# Substitutions in a minibinder against phosphoglycolate phosphatase

The target is a bacterial phosphoglycolate phosphatase.

Target sequence: MLKSLYPTVDWQDVKAVGFDLDGTLYDEFDFISQVYGPIADKIAAAAGSDYSYMYNVLLRSWLEKGSSYNRIFSDVLSAAKVEQETADRVVGDCLGVFRAFQPALKLSARVAALLAFFAERYPLFLVSDGSCELQRAKIEALGLNRWFRPENVVISGCLASRVEKPSTVALDSIAIFNDGFDPGTVVFFGDRAVDRLFAEAAGFRFVGVKNMWAV

Starting binder sequence: MTFREKFEELERIPEDDPEAVEEFFKENPELKFLYLGQRRNPTPEDRQAFIDLTPEEKEEFREYLR

Predicted starting complex, target first:
Amino acid sequence: MLKSLYPTVDWQDVKAVGFDLDGTLYDEFDFISQVYGPIADKIAAAAGSDYSYMYNVLLRSWLEKGSSYNRIFSDVLSAAKVEQETADRVVGDCLGVFRAFQPALKLSARVAALLAFFAERYPLFLVSDGSCELQRAKIEALGLNRWFRPENVVISGCLASRVEKPSTVALDSIAIFNDGFDPGTVVFFGDRAVDRLFAEAAGFRFVGVKNMWAV
Amino acid sequence: MTFREKFEELERIPEDDPEAVEEFFKENPELKFLYLGQRRNPTPEDRQAFIDLTPEEKEEFREYLR
């Protein structure tokens, strides 16, 4: 029963359900632990440091600061006393690795069951911030096209504007909303403050989640 | 032996002794995901083994990092 799982929502008048991707539909640590491997290789080489040490430093920094903090690579290079021009070039290289990465991801049985349940009752949409290539690779690896039609999936990096949440510009690209939709009938699931702000700006109902994939 | 103690034992195995590493993972298969961060070229099987860890096992790894 949805009321038992998400009691703050009156599901009787809900007409659409939307989701963030990273940290909402899957454990983002699965992606970060993979992509930080080749990134650690580049940073360790630049810093003259041990690879395994650097990998652990980067992961610890991400666990402390999260994906909303955009200076992890530059901070680590600065702490290692890498010359600024070299550090800037290495950060650019690391961002290139990050944005082009092809992760191995698995959708949990719990999330698959939840999505199947929602898809039987509501149109589903996905709003994700990130580079176009990377977020598409995540969607493919998780098999999310089974439940999300392409016309109801928006990735900020695929938009010409590239505008991210909490801006509601992404909704202009979601077919569910083409014919006017009462925002008060929409539920949005997310794991971060930016998702709540996005939902508030859109007039959607918000459900904050931490571990939809966990039993 | 605690999970942390097993992980510390793994870190003491030289990377240039692949038979010792392979034998350790036969006895401690749940720890193979820790090896991903210490290898530059993990196999697809190594990546899959990490993805297949339970939430509890992943939390133990995160606590080790802290």

None of these binders has been made or assayed; structures and binding effects alike are predictions.

## Candidate 1

Ile51→Leu with Arg62→Lys: the predicted call is better. On binder helix 4, Leu51 keeps isoleucine's contacts with target Asp30 and Ala104 but trades Lys106 for Leu105, plausibly a better hydrophobic partner. On helix 5, Lys62 preserves the salt bridge to target Asp27 and the packing against Phe29 and Leu63. Binder Leu65 also reaches target Phe29. Neither substitution can be credited alone, and this candidate becomes the template for further changes.

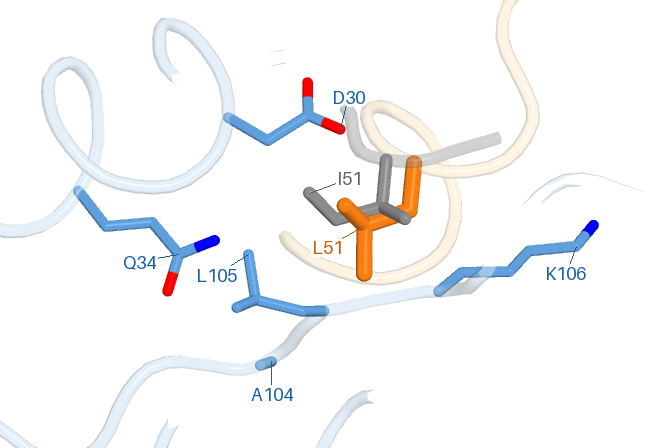
Ile51→Leu beside target Asp30, Ala104, Leu105 and Lys106, with the old side chain gray, the new one orange and target residues blue. Only one of the repeated predictions is pictured each time, with dashes for its possible hydrogen bonds; the description keeps to bonds found in a majority of the models.

## Candidate 2

In the model, Gly37→Ala and Phe50→Tyr render the binder stickier toward the target. Gly37, on helix 3, has no lasting contact, whereas alanine rests against target Tyr55 and makes a backbone hydrogen bond to Tyr51. Binder Tyr50 still lies against target Phe29 and Asp30, and adds a hydrogen bond to the latter. Binder Gln38, Arg40 and Asn41 gain contacts too, suggesting that this stretch seats more closely. Both substitutions are carried forward.

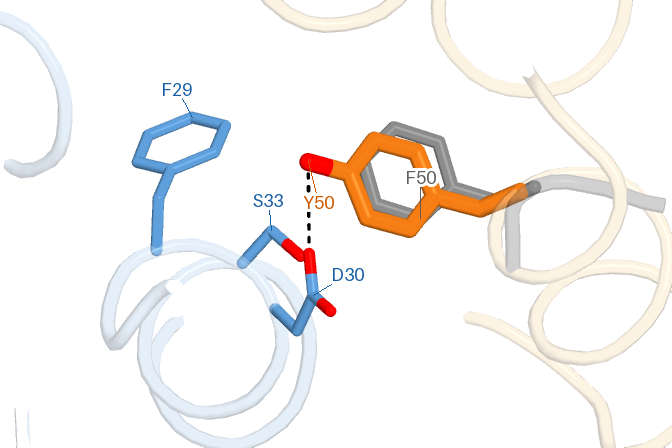
Phe50→Tyr with target Phe29, Asp30 and Ser33.

## Candidate 3

The predicted effect of Gln38→Leu, Asn41→Gly, Leu51→Ala and Glu60→Arg on binding is strongly negative. Leu38 loses glutamine's hydrogen bonds to target Ser52 and Asn56, and Gly41 loses the loop's hydrogen bond to target Asp41. Ala51 reaches target Leu105 but no longer Ala104, while position 60 has no regular partner either way. Any of these losses could contribute. The template is unchanged.

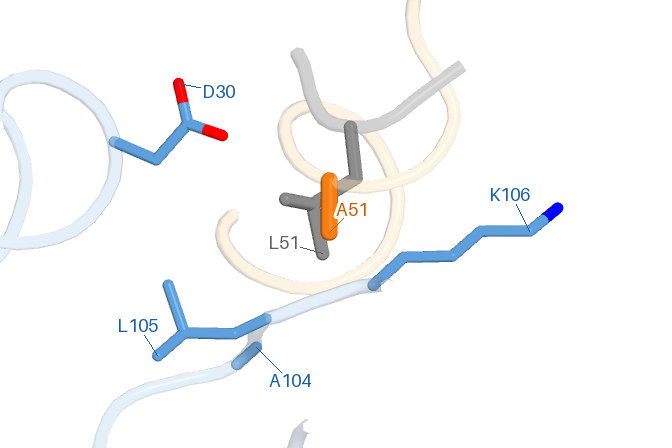
Leu51→Ala with target Asp30, Ala104, Leu105 and Lys106.

## Candidate 4

If Gln48→Arg is made, the binder is expected to bind better. Neither side chain holds a steady contact from this helix 4 position. Elsewhere, binder Phe33 picks up target Gln34, while binder Asn41 loses its hydrogen bond to target Asp41. The contacts do not really explain the gain, but Arg48 joins the template.

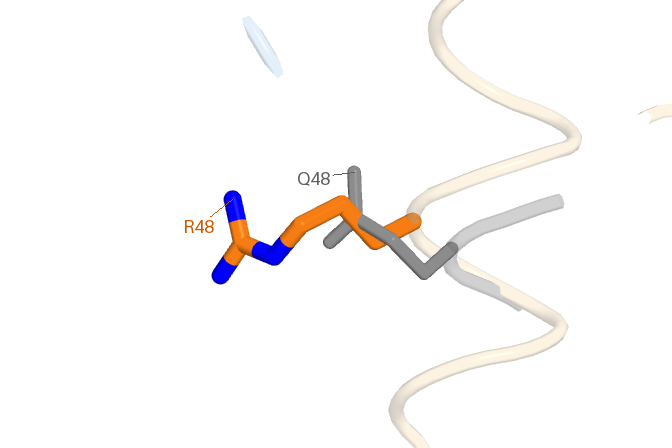
Gln48→Arg, with no target residue near enough to draw.

## Candidate 5

For the variant with Phe25→Leu, Arg40→Asn, Arg47→Phe and Phe61→Ile, the predicted verdict is an improved binder. On helix 4, Phe47 lies against target Ser33 and Gln34, where arginine meets Gln34 and Ala104. Asn40 gives up the loop's salt bridge to target Asp41, Ile61 lets go of target Phe29, and position 25 stays off the interface.

Binder Ala37 moves its backbone hydrogen bond from target Tyr51 to Asn56, while binder Arg39 and Asn41 gain hydrogen bonds to target Ser52 and Tyr51, respectively. These and the new ring may outweigh the losses, though no substitution is isolated. All four are kept.

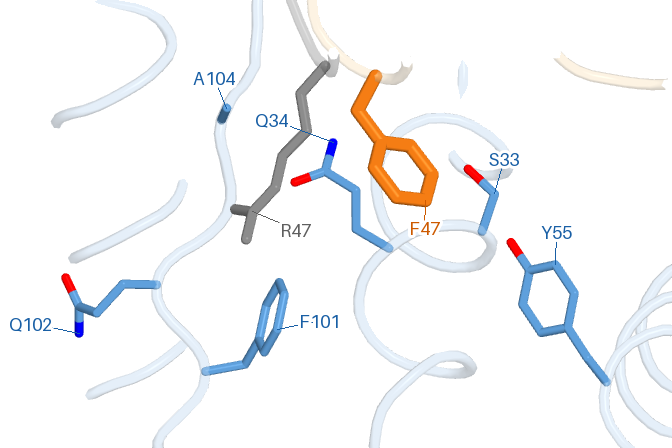
Arg47→Phe with target Ser33, Gln34, Tyr55 and Ala104.

## Candidate 6

Ala37→Tyr: the predicted call is far worse. The ring keeps contact with target Tyr55 and hydrogen-bonds to the Gln34 backbone, but nearby binder Arg39 loses its bond to target Ser52, and binder Asn41 its packing against target Tyr51. Despite some new contacts elsewhere, the bulk probably disturbs a close fit. The template keeps alanine.

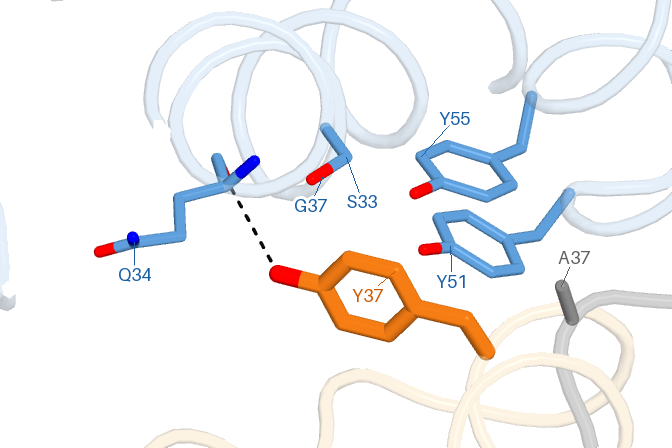
Ala37→Tyr with target Gln34, Tyr51 and Tyr55.

## Candidate 7

Tyr50→Val renders the modelled binder stickier toward the target. In the current template, tyrosine touches only target Phe29; valine meets both Phe29 and Asp30. Binder Phe33 also settles against target Phe29 and Ser33, and binder Ala37 returns its backbone bond to target Tyr51, although binder Arg39 and Asn41 lose hydrogen bonds. A compact side chain may let helices 3 and 4 sit more snugly on the target. Val50 enters the template.

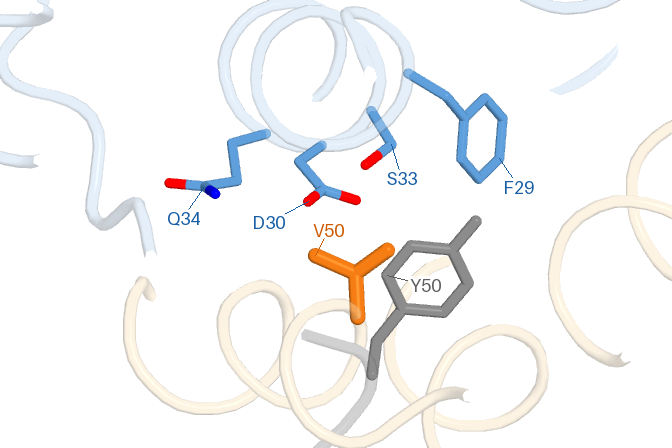
Tyr50→Val with target Phe29, Asp30, Ser33 and Gln34.

## Candidate 8

The computed effect of Phe47→Trp and Leu65→Asp on binding is strongly negative. In the template, Phe47 fits against target Gln34, Gly37 and Tyr55, and binder Leu65 covers target Phe29, Leu59 and Leu63. The variant cannot be placed reliably, so its contacts are unknown. A carboxylate on that hydrophobic patch is probably costly, and the indole may be too large. Neither is kept.

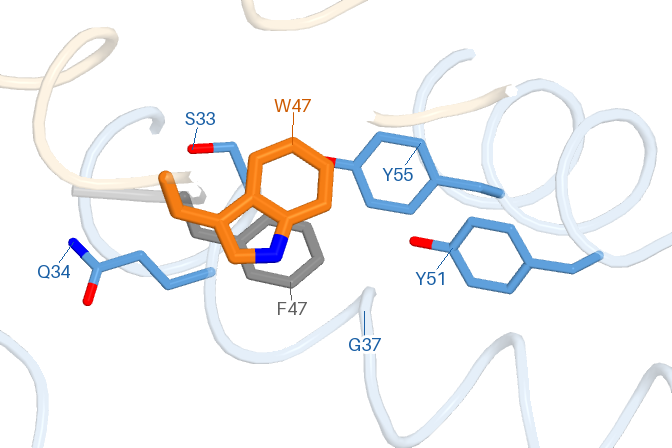
Phe47→Trp laid onto the template's pose, with target Gln34, Gly37 and Tyr55.

## Candidate 9

If Val50→Met is made, the binder is predicted to bind far worse. Methionine still touches target Phe29 and Asp30, but binder Gln38 loses its backbone bond to target Ser52, and binder Pro55 leaves target Trp213 and Ala214. As with tyrosine, a longer side chain may fit less well, here with consequences at a distance. Valine stays.

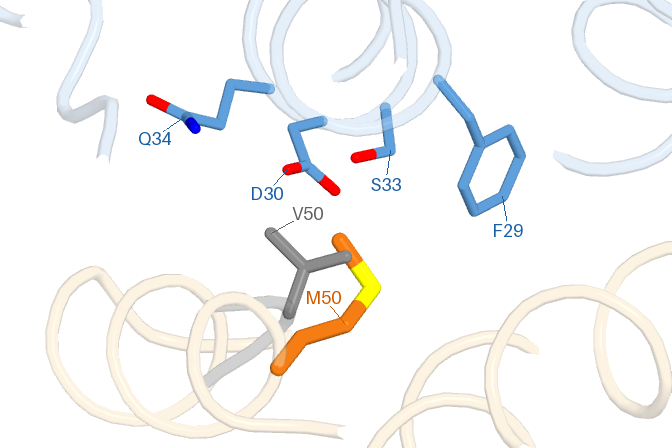
Val50→Met with target Phe29, Asp30, Ser33 and Gln34.

## Candidate 10

For the Ala37→Leu variant, the predicted verdict is a severely impaired binder. Leucine still meets target Tyr55, but the backbone bond to Tyr51 disappears, and binder Leu65 loses target Phe29. Together with the tyrosine result, this suggests room for a methyl group and little more. Ala37 remains.

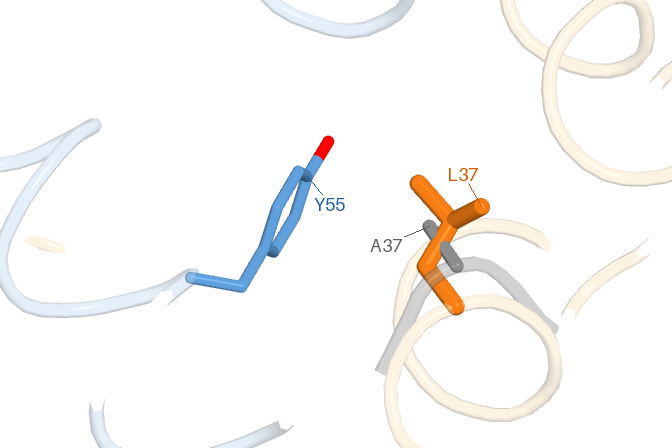
Ala37→Leu with target Tyr55.

## Candidate 11

Pro42→Ile: the computed call is far worse. Proline, in the loop after helix 3, leans on target Tyr51; isoleucine finds no stable partner. The binder shifts, losing its Ala37 bond to target Tyr51 and its Pro55 contacts with target Trp213 and Ala214. Proline's rigidity may hold the loop in shape, and the template retains it.

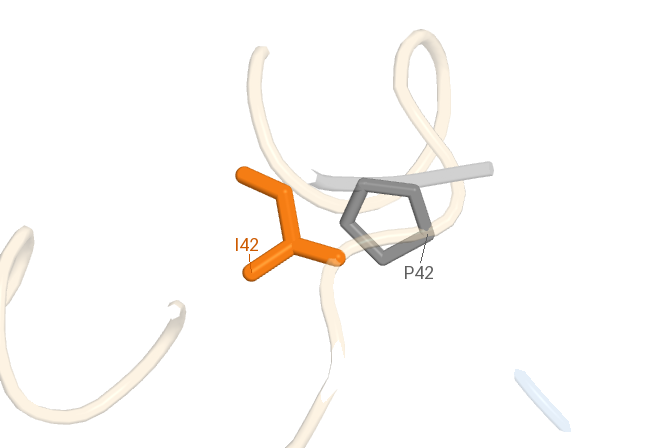
Pro42→Ile, with the old binder laid onto the new pose and no target residue near enough to draw.

## Candidate 12

Lys58→Phe is predicted to render the binder much less sticky toward the target. Lysine reaches from helix 5 to form a salt bridge with target Asp30, which a phenyl ring cannot replace. No trustworthy arrangement emerges for the variant, so the lost charge pair is an inferred cause. Lys58 stays.

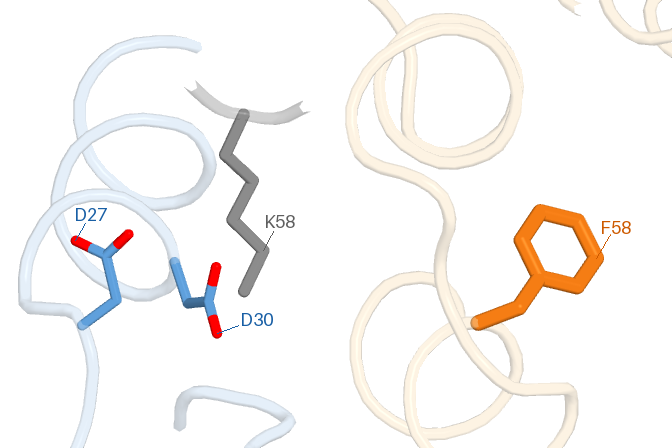
Lys58→Phe laid onto the template's pose, with target Asp27 and Asp30.

## Candidate 13

The modelled effect of Asp52→Pro on binding is strongly negative. Either residue only grazes target Lys106, so the likelier problem is proline distorting helix 4. The binder shifts: helix 5 gains contacts, but its Pro42 leaves target Tyr51, and its Phe47 leaves target Gly37 and Tyr55. The substitution is dropped.

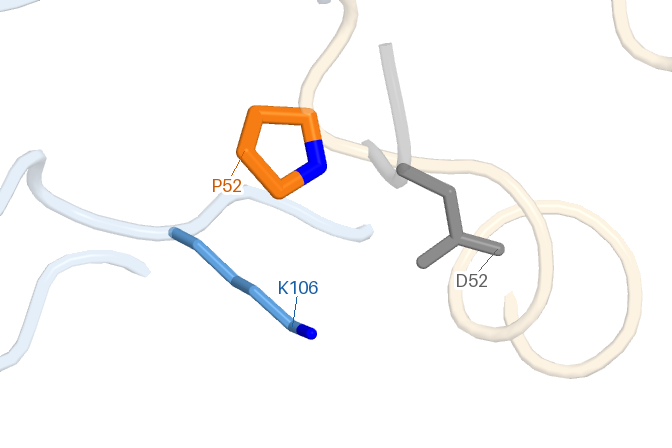
Asp52→Pro with target Lys106.

## Candidate 14

If Pro42→Arg and Lys58→Ser are made, the binder is expected to bind far worse. Its placement is too uncertain to read contacts from. The pair removes both the proline against target Tyr51 and the charge facing target Asp30, each at a position already sensitive to a single substitution. The template stands.

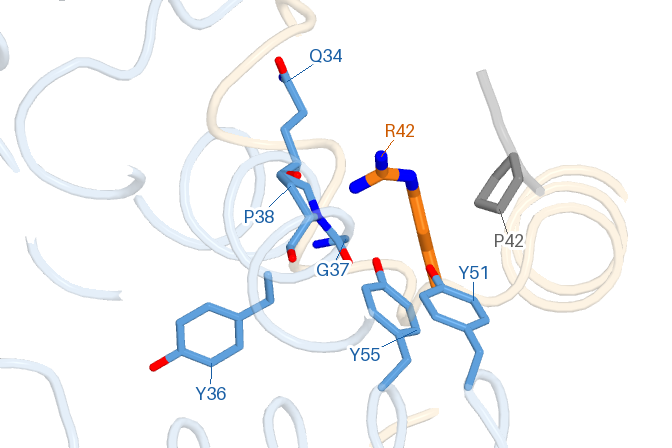
Pro42→Arg laid onto the template's pose, with target Gly37, Pro38, Tyr51 and Tyr55.

## Candidate 15

For the Arg66→Asp variant, the computed verdict is a greatly impaired binder. The binder's terminal arginine rests against target Leu63, whereas the variant has no dependable docking geometry. Aspartate offers less aliphatic surface and may be repelled by the target's acidic residues, but one terminal contact hardly explains so large a drop. Arg66 is retained.

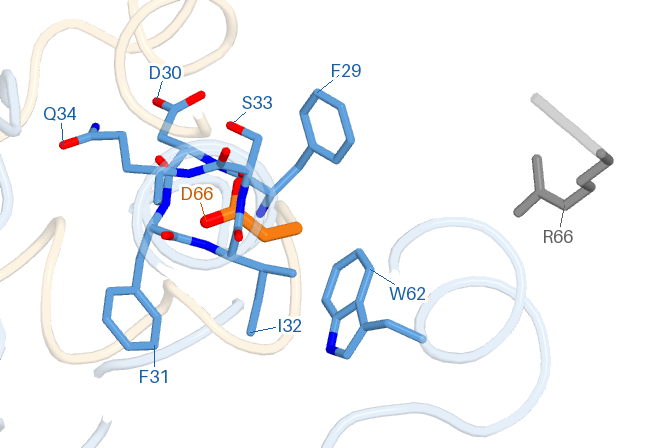
Arg66→Asp laid onto the template's pose, with target Phe29, Asp30, Ser33 and Trp62.

## Candidate 16

Phe33→Tyr, Ala37→Lys, Phe47→Asp and Arg48→Met: the predicted call is far worse. The binder docks differently. Tyr33 keeps target Phe29 and Ser33 and adds Asp30, but binder Lys37 abandons target Tyr51 and Tyr55 for salt bridges with Asp27 and Asp30. Binder Asp47 leaves the target's Gln34, Gly37 and Tyr55 for Ser108, Ala109 and Arg110, and binder Met48 moves from target Ala104 to Ala109 and Ala113. The new polar contacts apparently cannot repay the lost packing. None of the four is kept.

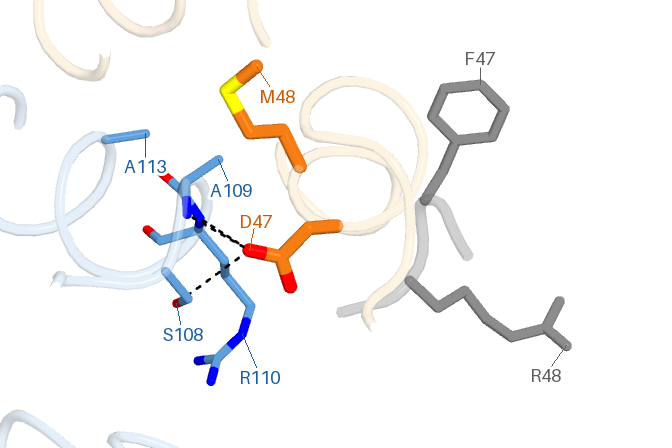
Phe47→Asp and Arg48→Met, with the old binder laid onto the new pose, beside target Ser108, Ala109, Arg110 and Ala113.

## What the target wants

The best design is candidate 7, predicted to bind far better than the start, with a confidently modelled interface.

Final binder sequence: MTFREKFEELERIPEDDPEAVEEFLKENPELKFLYLAQRNNPTPEDFRAVLDLTPEEKEEIKEYLR

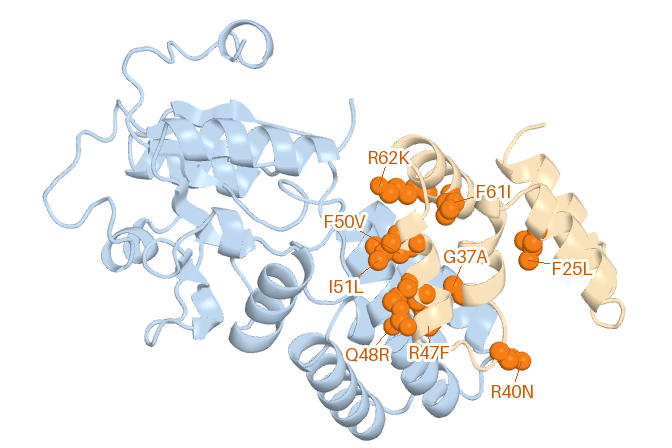
The final complex, with the target pale blue, the binder pale orange and side chains that differ from the start as orange spheres.

The predictions favor hydrophobic cover for target Phe29, Leu59 and Leu63, supplied by binder Leu65 with help from Phe33 and Arg66. Beside that patch they favor positive charges, with binder Lys58 and Lys62 pairing with target Asp30 and Asp27, respectively.

Around target Tyr51 and Tyr55, they favor a close fit from the binder: a small Ala37, a rigid Pro42 and an aromatic Phe47, with Gln38 hydrogen-bonding to target Ser52 and Asn56. Helix 4 does best with a compact Val50 against target Phe29 and Asp30, and an aliphatic Leu51 against target Ala104 and Leu105. Binder Arg48, which touches target Ala104 in the final model, is favored for less clear reasons.

The predictions disfavor bulk at binder position 37, long side chains at 50, proline at 52, loss of Pro42 or Lys58, and aspartate at 66. Aspartate at 47 or 65 also looks unfavorable, though each appears only alongside other substitutions.